The target was a type II toxin-antitoxin system RelE/ParE family toxin from Spiribacter.

Target sequence: MVDIVPWRNAEADLLAIARYTDSAWGEAQRIRYLQQIETTASELARGEGIYRQRDDLYPGVRVRMAGHHYVFCLPQHSGPALILAILHERMDLIAKLNERLD

Starting antibody Fv, numbered sequentially along each chain: VH: EVQLVESGPALVKPTQTLTLTCSFSGFSLTTGGIRMSWIRQPPGKALEWLALIFDYAGETYITYSSSLKTRLTISKDTSKSQVVLTMTNMDPVDTATYYCARILSIPRESIYWFDLWGRGTLVTVSS VL: QPVLTQPPSASGTPGQRVTISCSGSSSNIGSHHVSWYQQVPGTAPKLLIYGNSQRPSGVPDRFSGSKSATSASLAISGLQSEDEADYYCAARDTSGGDEEVFGGGTKLTVL

Backbone model:
């Protein structure tokens, strides 16, 4: 089992997704969609399923689509994997992710 | 009743700037999952996508057709239920019917479509 | 040209089945969903199929869509005279910018 933790503004990403999904499709879909995103993040942290490794962004960063959003995960040698961002498919992913990385 | 209505000039001279307004009713851009788009169609020819605009997480996101992006500007006024397209340096080849369209999506899947189209407005560019 | 390729025309007689193809690439149909639009001459397009194969409410089940690899297909069974129209496929294209692309259109004639 690999724990995950949101990095910097990733928690705000989840809140924005919750509001967006609730407004578009209602509470039941919001609950299911957040569960889908959590599952995607956990699978990325464990290296399970199909995903892209984006070493060009930062060494070891894993990326996978969940519904309308890309999930960016950075596994760590020790401690929980970092969820760097959860970004809408139409965002400038490189620009937004660079704002999060030091 | 959900409606989209395009308005603007029917005739534009070469080099002029075209401004088109899409006025809509029966929905709000503050509702998540909604995007607005402009598409054009020269007489007897195929549909050509121009631009897309929507709000997400307190920000406005805009995408343009790469071949036309230097000539296009899209904006919205949520309080007036309007989306506006501006196209600079018009040329006779830009003669087309211009459509406003709404985009909807399905929860939890990366699927969306142009669900509602306006009737279109014909813009003729001639000297 | 990263545009979606459709045959320029198709034809059939009432009651027959007609198939309209849409060929793309890995950057559009190969990676993204396909939607289909019907345009009766002189009118705006209207949605027929979304999500590769889903029909919106009000579209008869004689319209069906499918996708395989980088190609999509619209099938019209039990062809009727009112099906005479132009048909367009559409998809997201991520080869350069992040764009929406339409096929060149297929004019369907019902004989």
């Amino acid at each position: 089992m690999v724990d995950i933790v949101p990095w910097r503004n990733a928690e705000a990403d989840l809140l924005a997704i919750a509001r967006y999904t609730d407004s578009a499709w209602g509470e039941a879909q919001r609950i299911r969609y957040l569960q889908q995103i959590e599952t995607t993040a956990s699978e990325l942290a464990r290296g399970e399923g199909i995903y892209r490794q984006r070493d060009d962004l930062y060494p070891g960063v894993r990326v996978r689509m969940a519904g309308h959003h890309y999930v960016f995960c950075l596994p760590q040698h020790s401690g929980p994997a970092l969820i760097l961002a959860i970004l809408h498919e139409r965002m400038d992913l490189i620009a937004k992710l660079n704002e999060r990385l030091d | 009743e959900v409606q989209l209505v395009e308005s603007g000039p029917a005739l534009v001279k070469p080099t002029q700037t075209l401004t088109l307004t899409c006025s809509f009713s029966g929905f709000s851009l503050t509702t998540g999952g909604i995007r607005m788009s402009w598409i054009r169609q020269p007489p007897g020819k195929a549909l050509e996508w121009l631009a897309l605009i929507f709000d997400y997480a307190g920000e406005t996101y805009i995408t343009y057709s790469s071949s036309l992006k230097t000539r296009l500007t899209i904006s919205k006024d949520t309080s007036k239920s309007q989306v506006v397209l501006t196209m600079t340096n018009m040329d006779p080849v830009d003669t087309a019917t211009y459509y406003c369209a709404r985009i909807l999506s399905i929860p939890r899947e990366s699927i969306y479509w142009f669900d509602l189209w306006g009737r279109g407005t014909l813009v003729t560019v001639s000297s | 040209q990263p545009v979606l390729t459709q045959p320029p025309s198709a034809s059939g007689t009432p009651g027959q089945r007609v198939t309209i193809s849409c060929s793309g690439s890995s950057s559009n149909i190969g990676s993204h969903h396909v939607s289909w639009y019907q345009q009766v001459p002189g009118t705006a397009p209207k949605l027929l199929i979304y999500g590769n194969s889903q029909r919106p409410s009000g579209v008869p089940d004689r319209f069906s869509g499918s996708k395989s690899a980088t190609s999509a297909s619209l099938a019209i069974s039990g062809l009727q005279s009112e099906d005479e129209a132009d048909y367009y496929c559409a998809a997201r294209d991520t080869s350069g910018g992040d764009e929406e692309v339409f096929g060149g259109g297929t004019k369907l004639t019902v004989l």

Every structure and effect on binding described here came from computation rather than experiment.

## Design 1: VH R35T/F54W/S105G

In the starting Fv, VH R35 formed a salt bridge with target E89 but lay near the like-charged R90. VH F54 rested against target H88 and R90, and VH S105 made a backbone hydrogen bond to target W25.

With all three replaced, predicted binding was weaker, and the starting Fv remained the incumbent. The model could not place the variant reliably. A lost salt bridge, a bulkier ring or a looser CDR-H3 could each have contributed.

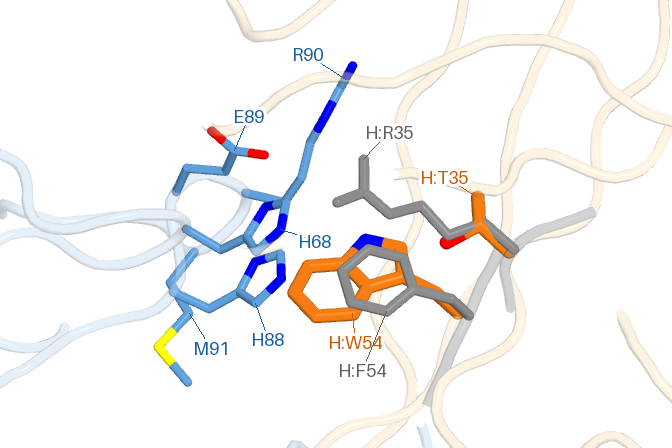
VH F54W and R35T overlaid on the earlier pose near target H88, E89 and R90, with old side chains gray, new ones orange and target residues blue. Each close-up shows one of several predicted models, with close polar atoms joined by dashes; some don't hold up in repeat predictions, and the text doesn't count them.

## Design 2: VH I111L

VH I111, in CDR-H3, only grazed target H68. Swapping it for its isomer leucine made the Fv much less likely to bind, by the model.

No dependable pose emerged, and so small a contact did not explain the result. Isoleucine's branching near the backbone may have helped shape the loop.

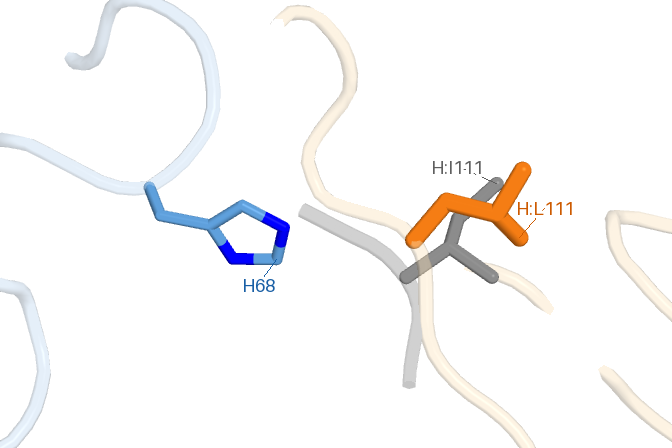
VH I111L beside target H68.

## Design 3: VH R108H

VH R108 lay along a target helix, against R32, Y33 and Q36. It hydrogen-bonded to target Q29 and made a backbone hydrogen bond with Q36, although its charge sat close to that of R32.

Histidine was computed to be unfavorable, and its placement was uncertain. The shorter side chain probably could not cover the same stretch of helix.

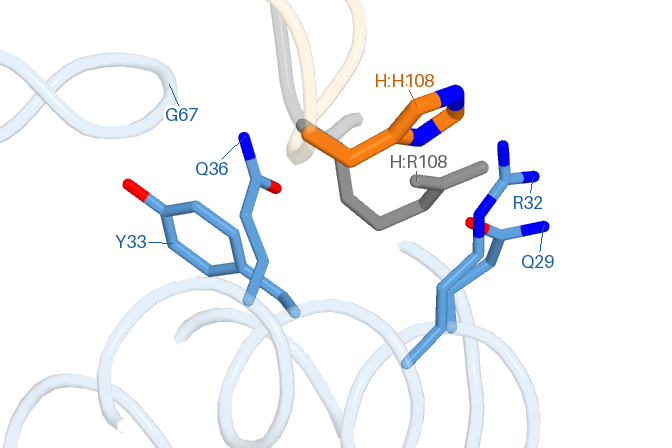
VH R108H with target Q29, R32, Y33 and Q36.

## Design 4: VH R35Y/F54A/Y112V

These substitutions surrounded one target segment: VH R35 paired with E89, VH F54 leaned on H88 and R90, and VH Y112 hydrogen-bonded to R90.

Predicted affinity was far lower, with no trustworthy pose. Removing a charge pair, a ring and a hydrogen bond together plausibly left this segment poorly held, though the blame could not be divided.

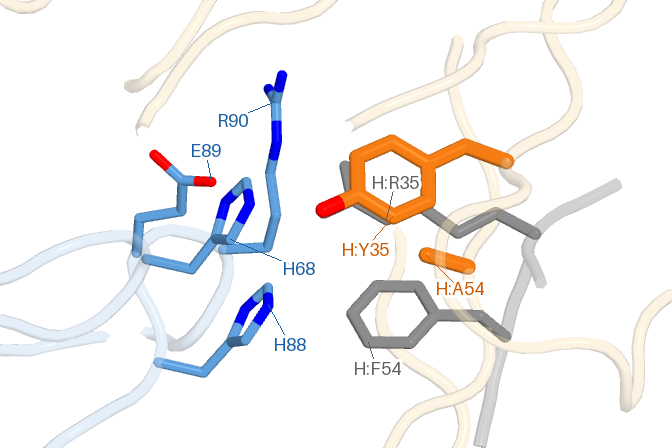
VH R35Y and F54A near target H88, E89 and R90.

## Design 5: VL D98G

VL D98, in CDR-L3, engaged target R90 through a salt bridge, close packing and a backbone hydrogen bond. The predicted effect of glycine was strongly negative.

The complex no longer had a well-defined arrangement. Glycine removed the carboxylate and added flexibility, suggesting that R90 needed a well-positioned acidic partner here.

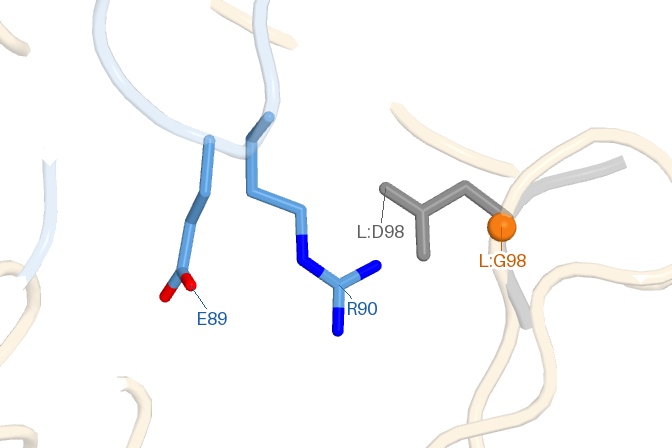
VL D98G overlaid on the earlier pose, with target E89 and R90.

## Design 6: VH R108S/E109I/S110G

Within this stretch of CDR-H3, VH R108 contacted the target helix from Q29 to Q36, VH E109 made a backbone hydrogen bond to target H68, and VH S110 hydrogen-bonded to target E89.

Replacing the stretch gave much weaker predicted binding and no reliable pose. Lost side-chain contacts and an altered loop shape were both possible causes.

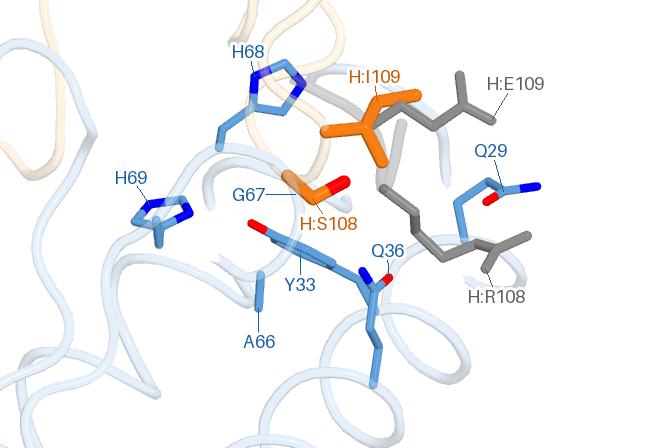
VH R108S and E109I overlaid on the earlier pose, near target Q29, Y33, Q36 and H68.

## Design 7: VH F54S

Here the CDR-H2 phenylalanine that rested against target H88 and R90 was changed alone. Serine was computed to be highly unfavorable.

The model did not settle on a binding mode. An aromatic ring offers histidine and arginine a broad, flat surface, which a small polar side chain probably could not replace.

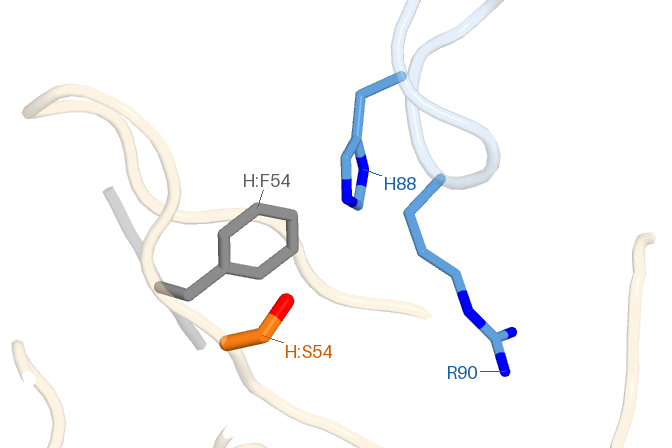
VH F54S with target H88 and R90.

## Design 8: VH A57G

VH A57, in CDR-H2, made only glancing contact with target A16. With glycine, predicted affinity was higher, and this design became the incumbent.

VH G57 still just brushed target A16, so the contacts offered no explanation. Glycine may have allowed a more comfortable backbone conformation next to VH Y56.

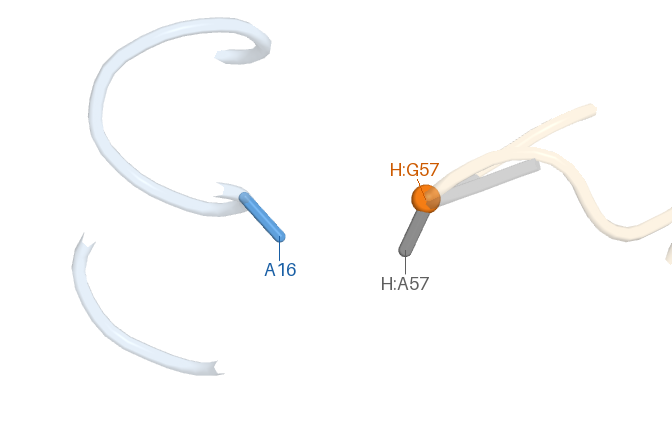
VH A57G beside target A16.

## Design 9: VH R35K and VL H32N/S53N

VH R35 still paired with target E89 while sitting near R90. Neither VL H32 in CDR-L1 nor VL S53 in CDR-L2 touched the target consistently.

The combination was more likely to bind, by the model, and all three substitutions joined the incumbent. VH K35 lacked the salt bridge and only skimmed target H88 and R90, while both VL asparagines remained without steady contacts. Less repulsion from R90 might have helped, but no substitution could be credited individually.

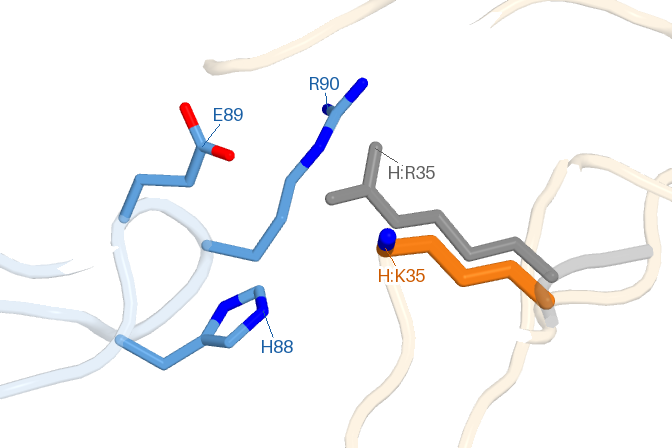
VH R35K with target H88, E89 and R90.

## Design 10: VH Y61R

VH Y61, in CDR-H2, lay against target M91. Predicted binding was far weaker with arginine, and the incumbent stayed.

The variant could not be positioned with confidence. It likely lost a good hydrophobic partner for the methionine while bringing positive charge toward target R90 and K96.

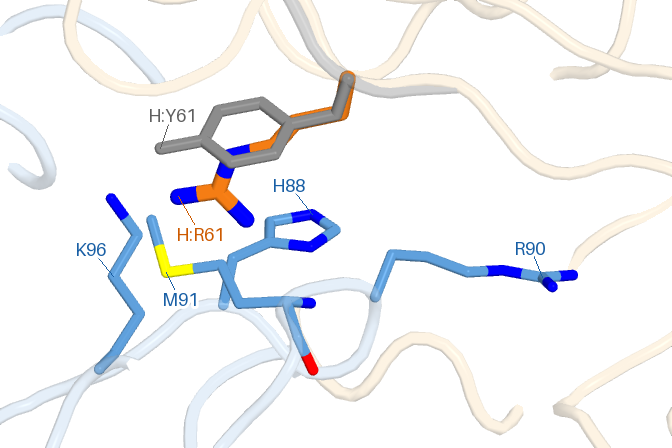
VH Y61R overlaid on the earlier pose, with target R90, M91 and K96.

## Design 11: VH T30V/Y56L/P107N

VH T30 lightly touched target S23. VH Y56 nestled among target A16, Y20, H69, H88 and M91 and hydrogen-bonded to H69, while VH P107 sat against target W25 and Q29.

Together these substitutions had a large negative predicted effect, leaving no credible pose. Leucine lacked the tyrosine's ring and hydroxyl, and asparagine lacked proline's rigidity, but their effects were not separated.

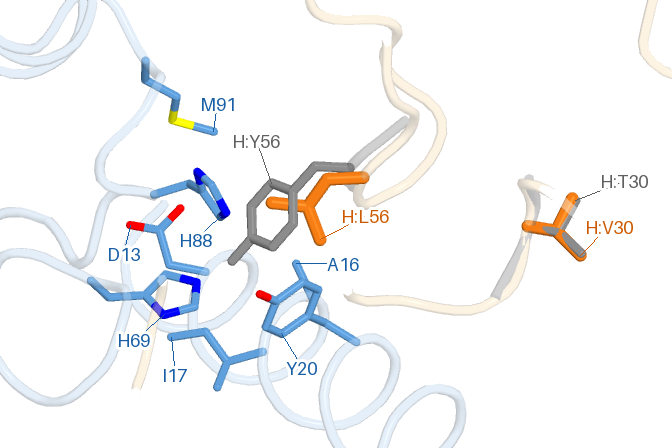
VH Y56L and T30V overlaid on the earlier pose, with target A16, Y20, H69, H88 and M91.

## Design 12: VH K35E

The incumbent's VH K35, in CDR-H1, had only marginal contact with target H88 and R90. Reversing its charge made predicted affinity much higher, and the variant took over as incumbent.

VH E35 lay against target R90 and formed a salt bridge with it. VH L52 now also met R90, and VH Y112 traded its hydrogen bond to R90 for hydrogen bonding and packing with target H68. Farther away, VH R108 was no longer flanked so closely by the charge of target R32.

The likeliest reason was charge complementarity. Although the original arginine had paired with target E89, this position apparently did better serving R90, alongside VL D98 and E100.

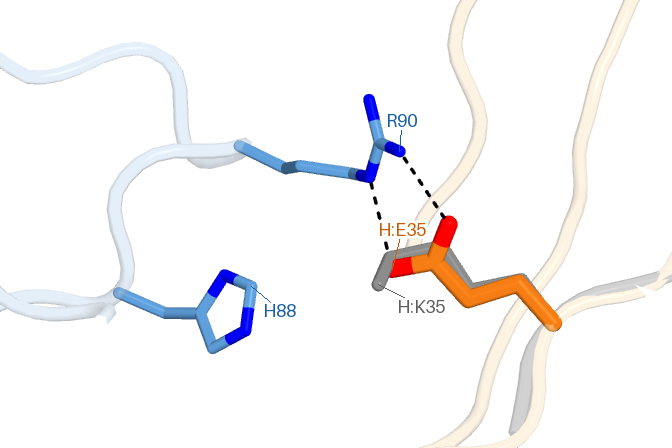
VH K35E with target H88 and R90.

## Design 13: VH L52E/Y56F/R108D

VH L52 now contacted target R90, VH Y56 filled its pocket and hydrogen-bonded to target H69, and VH R108 lay along the target helix from Q29 to Q36.

By the model, this variant was far less likely to bind, and its pose was unresolved. It added acid at two positions and removed the tyrosine hydroxyl, so this result alone could not identify the cause.

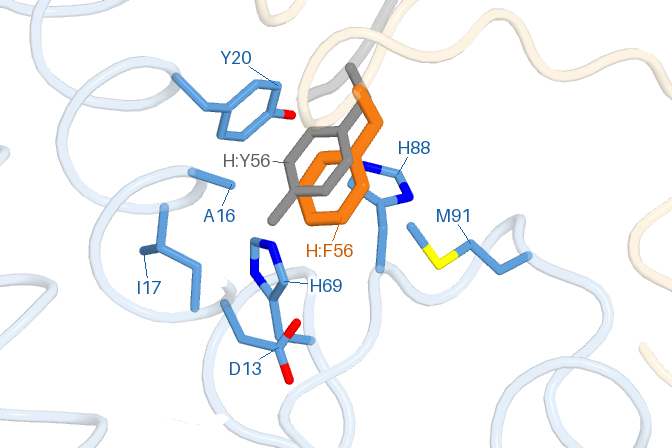
VH Y56F overlaid on the earlier pose, with target Y20, H69, H88 and M91.

## Design 14: VH R108D

This design isolated the substitution at VH R108, which hydrogen-bonded to target Q29 and lay against R32, Y33 and Q36. The predicted effect was negative.

VH D108 kept only the backbone hydrogen bond with target Q36, and VH S105 lost its bond to target W25. An acid might have seemed a natural partner for target R32, but no salt bridge appeared. As with histidine, the shorter side chain probably gave up valuable reach.

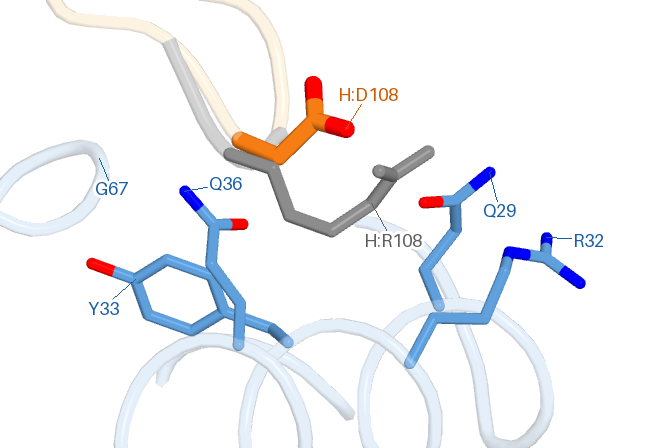
VH R108D with target Q29, R32, Y33 and Q36.

## Design 15: VH Y56R

VH Y56, enclosed by target A16, Y20, H69, H88 and M91, was now changed alone. Arginine gave far lower predicted affinity.

No convincing pose was found. This pocket of rings and nonpolar side chains probably suited a neutral aromatic residue able to hydrogen-bond to target H69, which also fitted the earlier leucine and phenylalanine combinations.

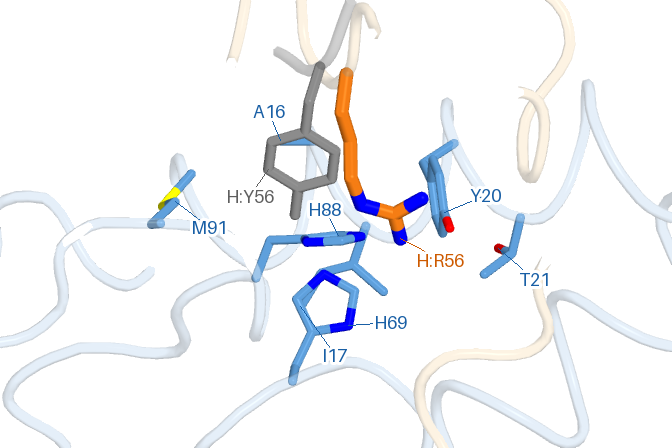
VH Y56R overlaid on the earlier pose, with target A16, Y20, H69, H88 and M91.

## Design 16: VH L52E

VH L52, the CDR-H2 leucine against target R90, was replaced without the other substitutions of design 13. Glutamate was computed to be very unfavorable, so it could have been enough to account for that design's result.

The pose was again uncertain. Target R90 already had VH E35, VL D98 and VL E100 around it, and another carboxylate may have repelled them while removing nonpolar packing.

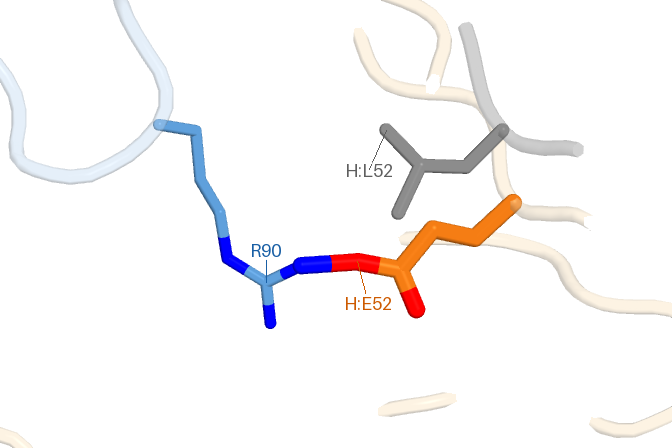
VH L52E beside target R90.

## Design 17: VH G32F

VH G32, in CDR-H1, made a backbone hydrogen bond to target S23. Predicted binding was weaker with phenylalanine.

The ring touched target R19, Y20 and S23, but the hydrogen bond disappeared. VH Y56 lost contact with target A16, VH S105 lost its bond to target W25, and VH R108 stopped packing against target Q36 and again approached the charge of R32. The added bulk seemed to shift the Fv, costing more than the new contacts returned.

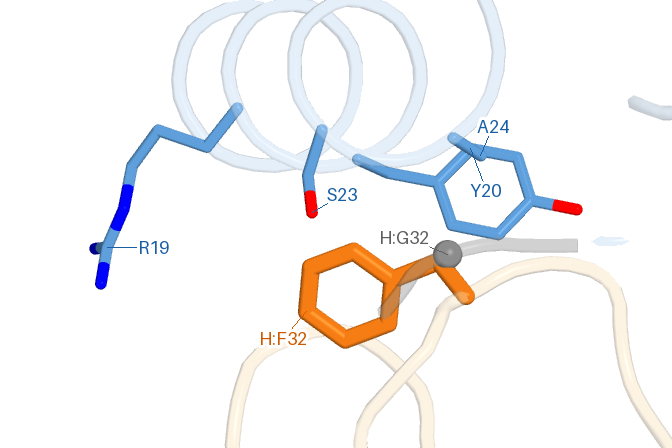
VH G32F with target R19, Y20, S23 and A24.

## Design 18: VH L52T

The leucine against target R90 was this time exchanged for a smaller, neutral residue. Threonine lowered predicted affinity, and the incumbent was retained.

VH T52 made no lasting target contact. VL D98 lost its packing with target R90, VL R92 lost its packing and backbone hydrogen bond with target E89, and VH R108 again neared target R32. Taken with the glutamate result, this suggested that leucine's nonpolar bulk helped seat the E89–R90 loop.

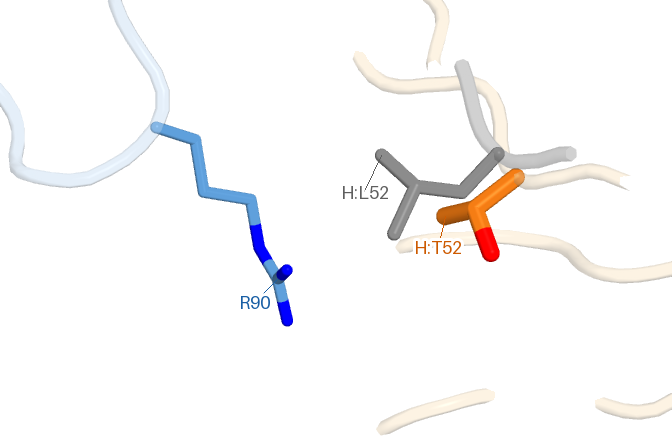
VH L52T beside target R90.

## The final design and what the predictions favored

Design 12 was the best overall, carrying VH R35E/A57G and VL H32N/S53N. Its predicted binding was far stronger than that of the starting Fv, and its interface was modelled with confidence.

Final sequence: VH: EVQLVESGPALVKPTQTLTLTCSFSGFSLTTGGIEMSWIRQPPGKALEWLALIFDYGGETYITYSSSLKTRLTISKDTSKSQVVLTMTNMDPVDTATYYCARILSIPRESIYWFDLWGRGTLVTVSS VL: QPVLTQPPSASGTPGQRVTISCSGSSSNIGSNHVSWYQQVPGTAPKLLIYGNNQRPSGVPDRFSGSKSATSASLAISGLQSEDEADYYCAARDTSGGDEEVFGGGTKLTVL

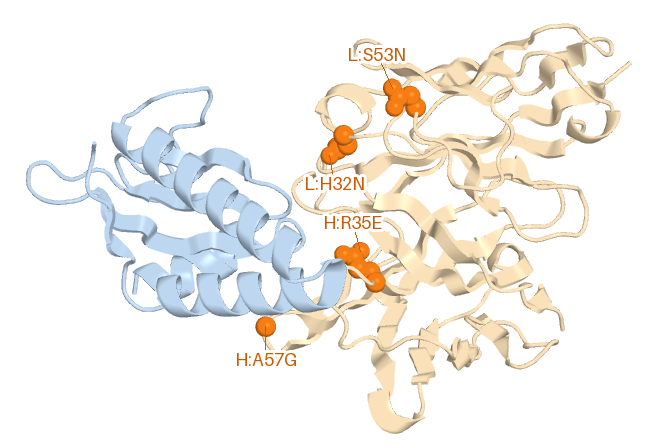
The final complex, with the target pale blue, the Fv pale orange and side chains that differ from the start as orange spheres.

The predictions centered on target R90. They favored acidic partners at VH 35 and VL 98, accompanied by VL E100, with nonpolar support from VH L52 and an aromatic ring at VH 54. Neighboring target E89 was held by VL R92, VH S110 and VH Y112, although their separate contributions were not tested.

Elsewhere, the model favored tyrosine at VH 56 in the pocket formed by target Y20, H69, H88 and M91, and at VH 61 against M91 and K96, where VH E59 supplied a salt bridge. In CDR-H3 it preferred the long VH R108 along the target's Q29–Q36 helix and isoleucine at VH 111. Glycine suited VH 32 and 57.

The predictions argued against positive charge at VH 35, 56 or 61, an extra acid or a smaller side chain at VH 52, a shorter residue at VH 108, and bulk at VH 32. They rewarded charge matched to target R90, provided the surrounding nonpolar and aromatic packing stayed intact.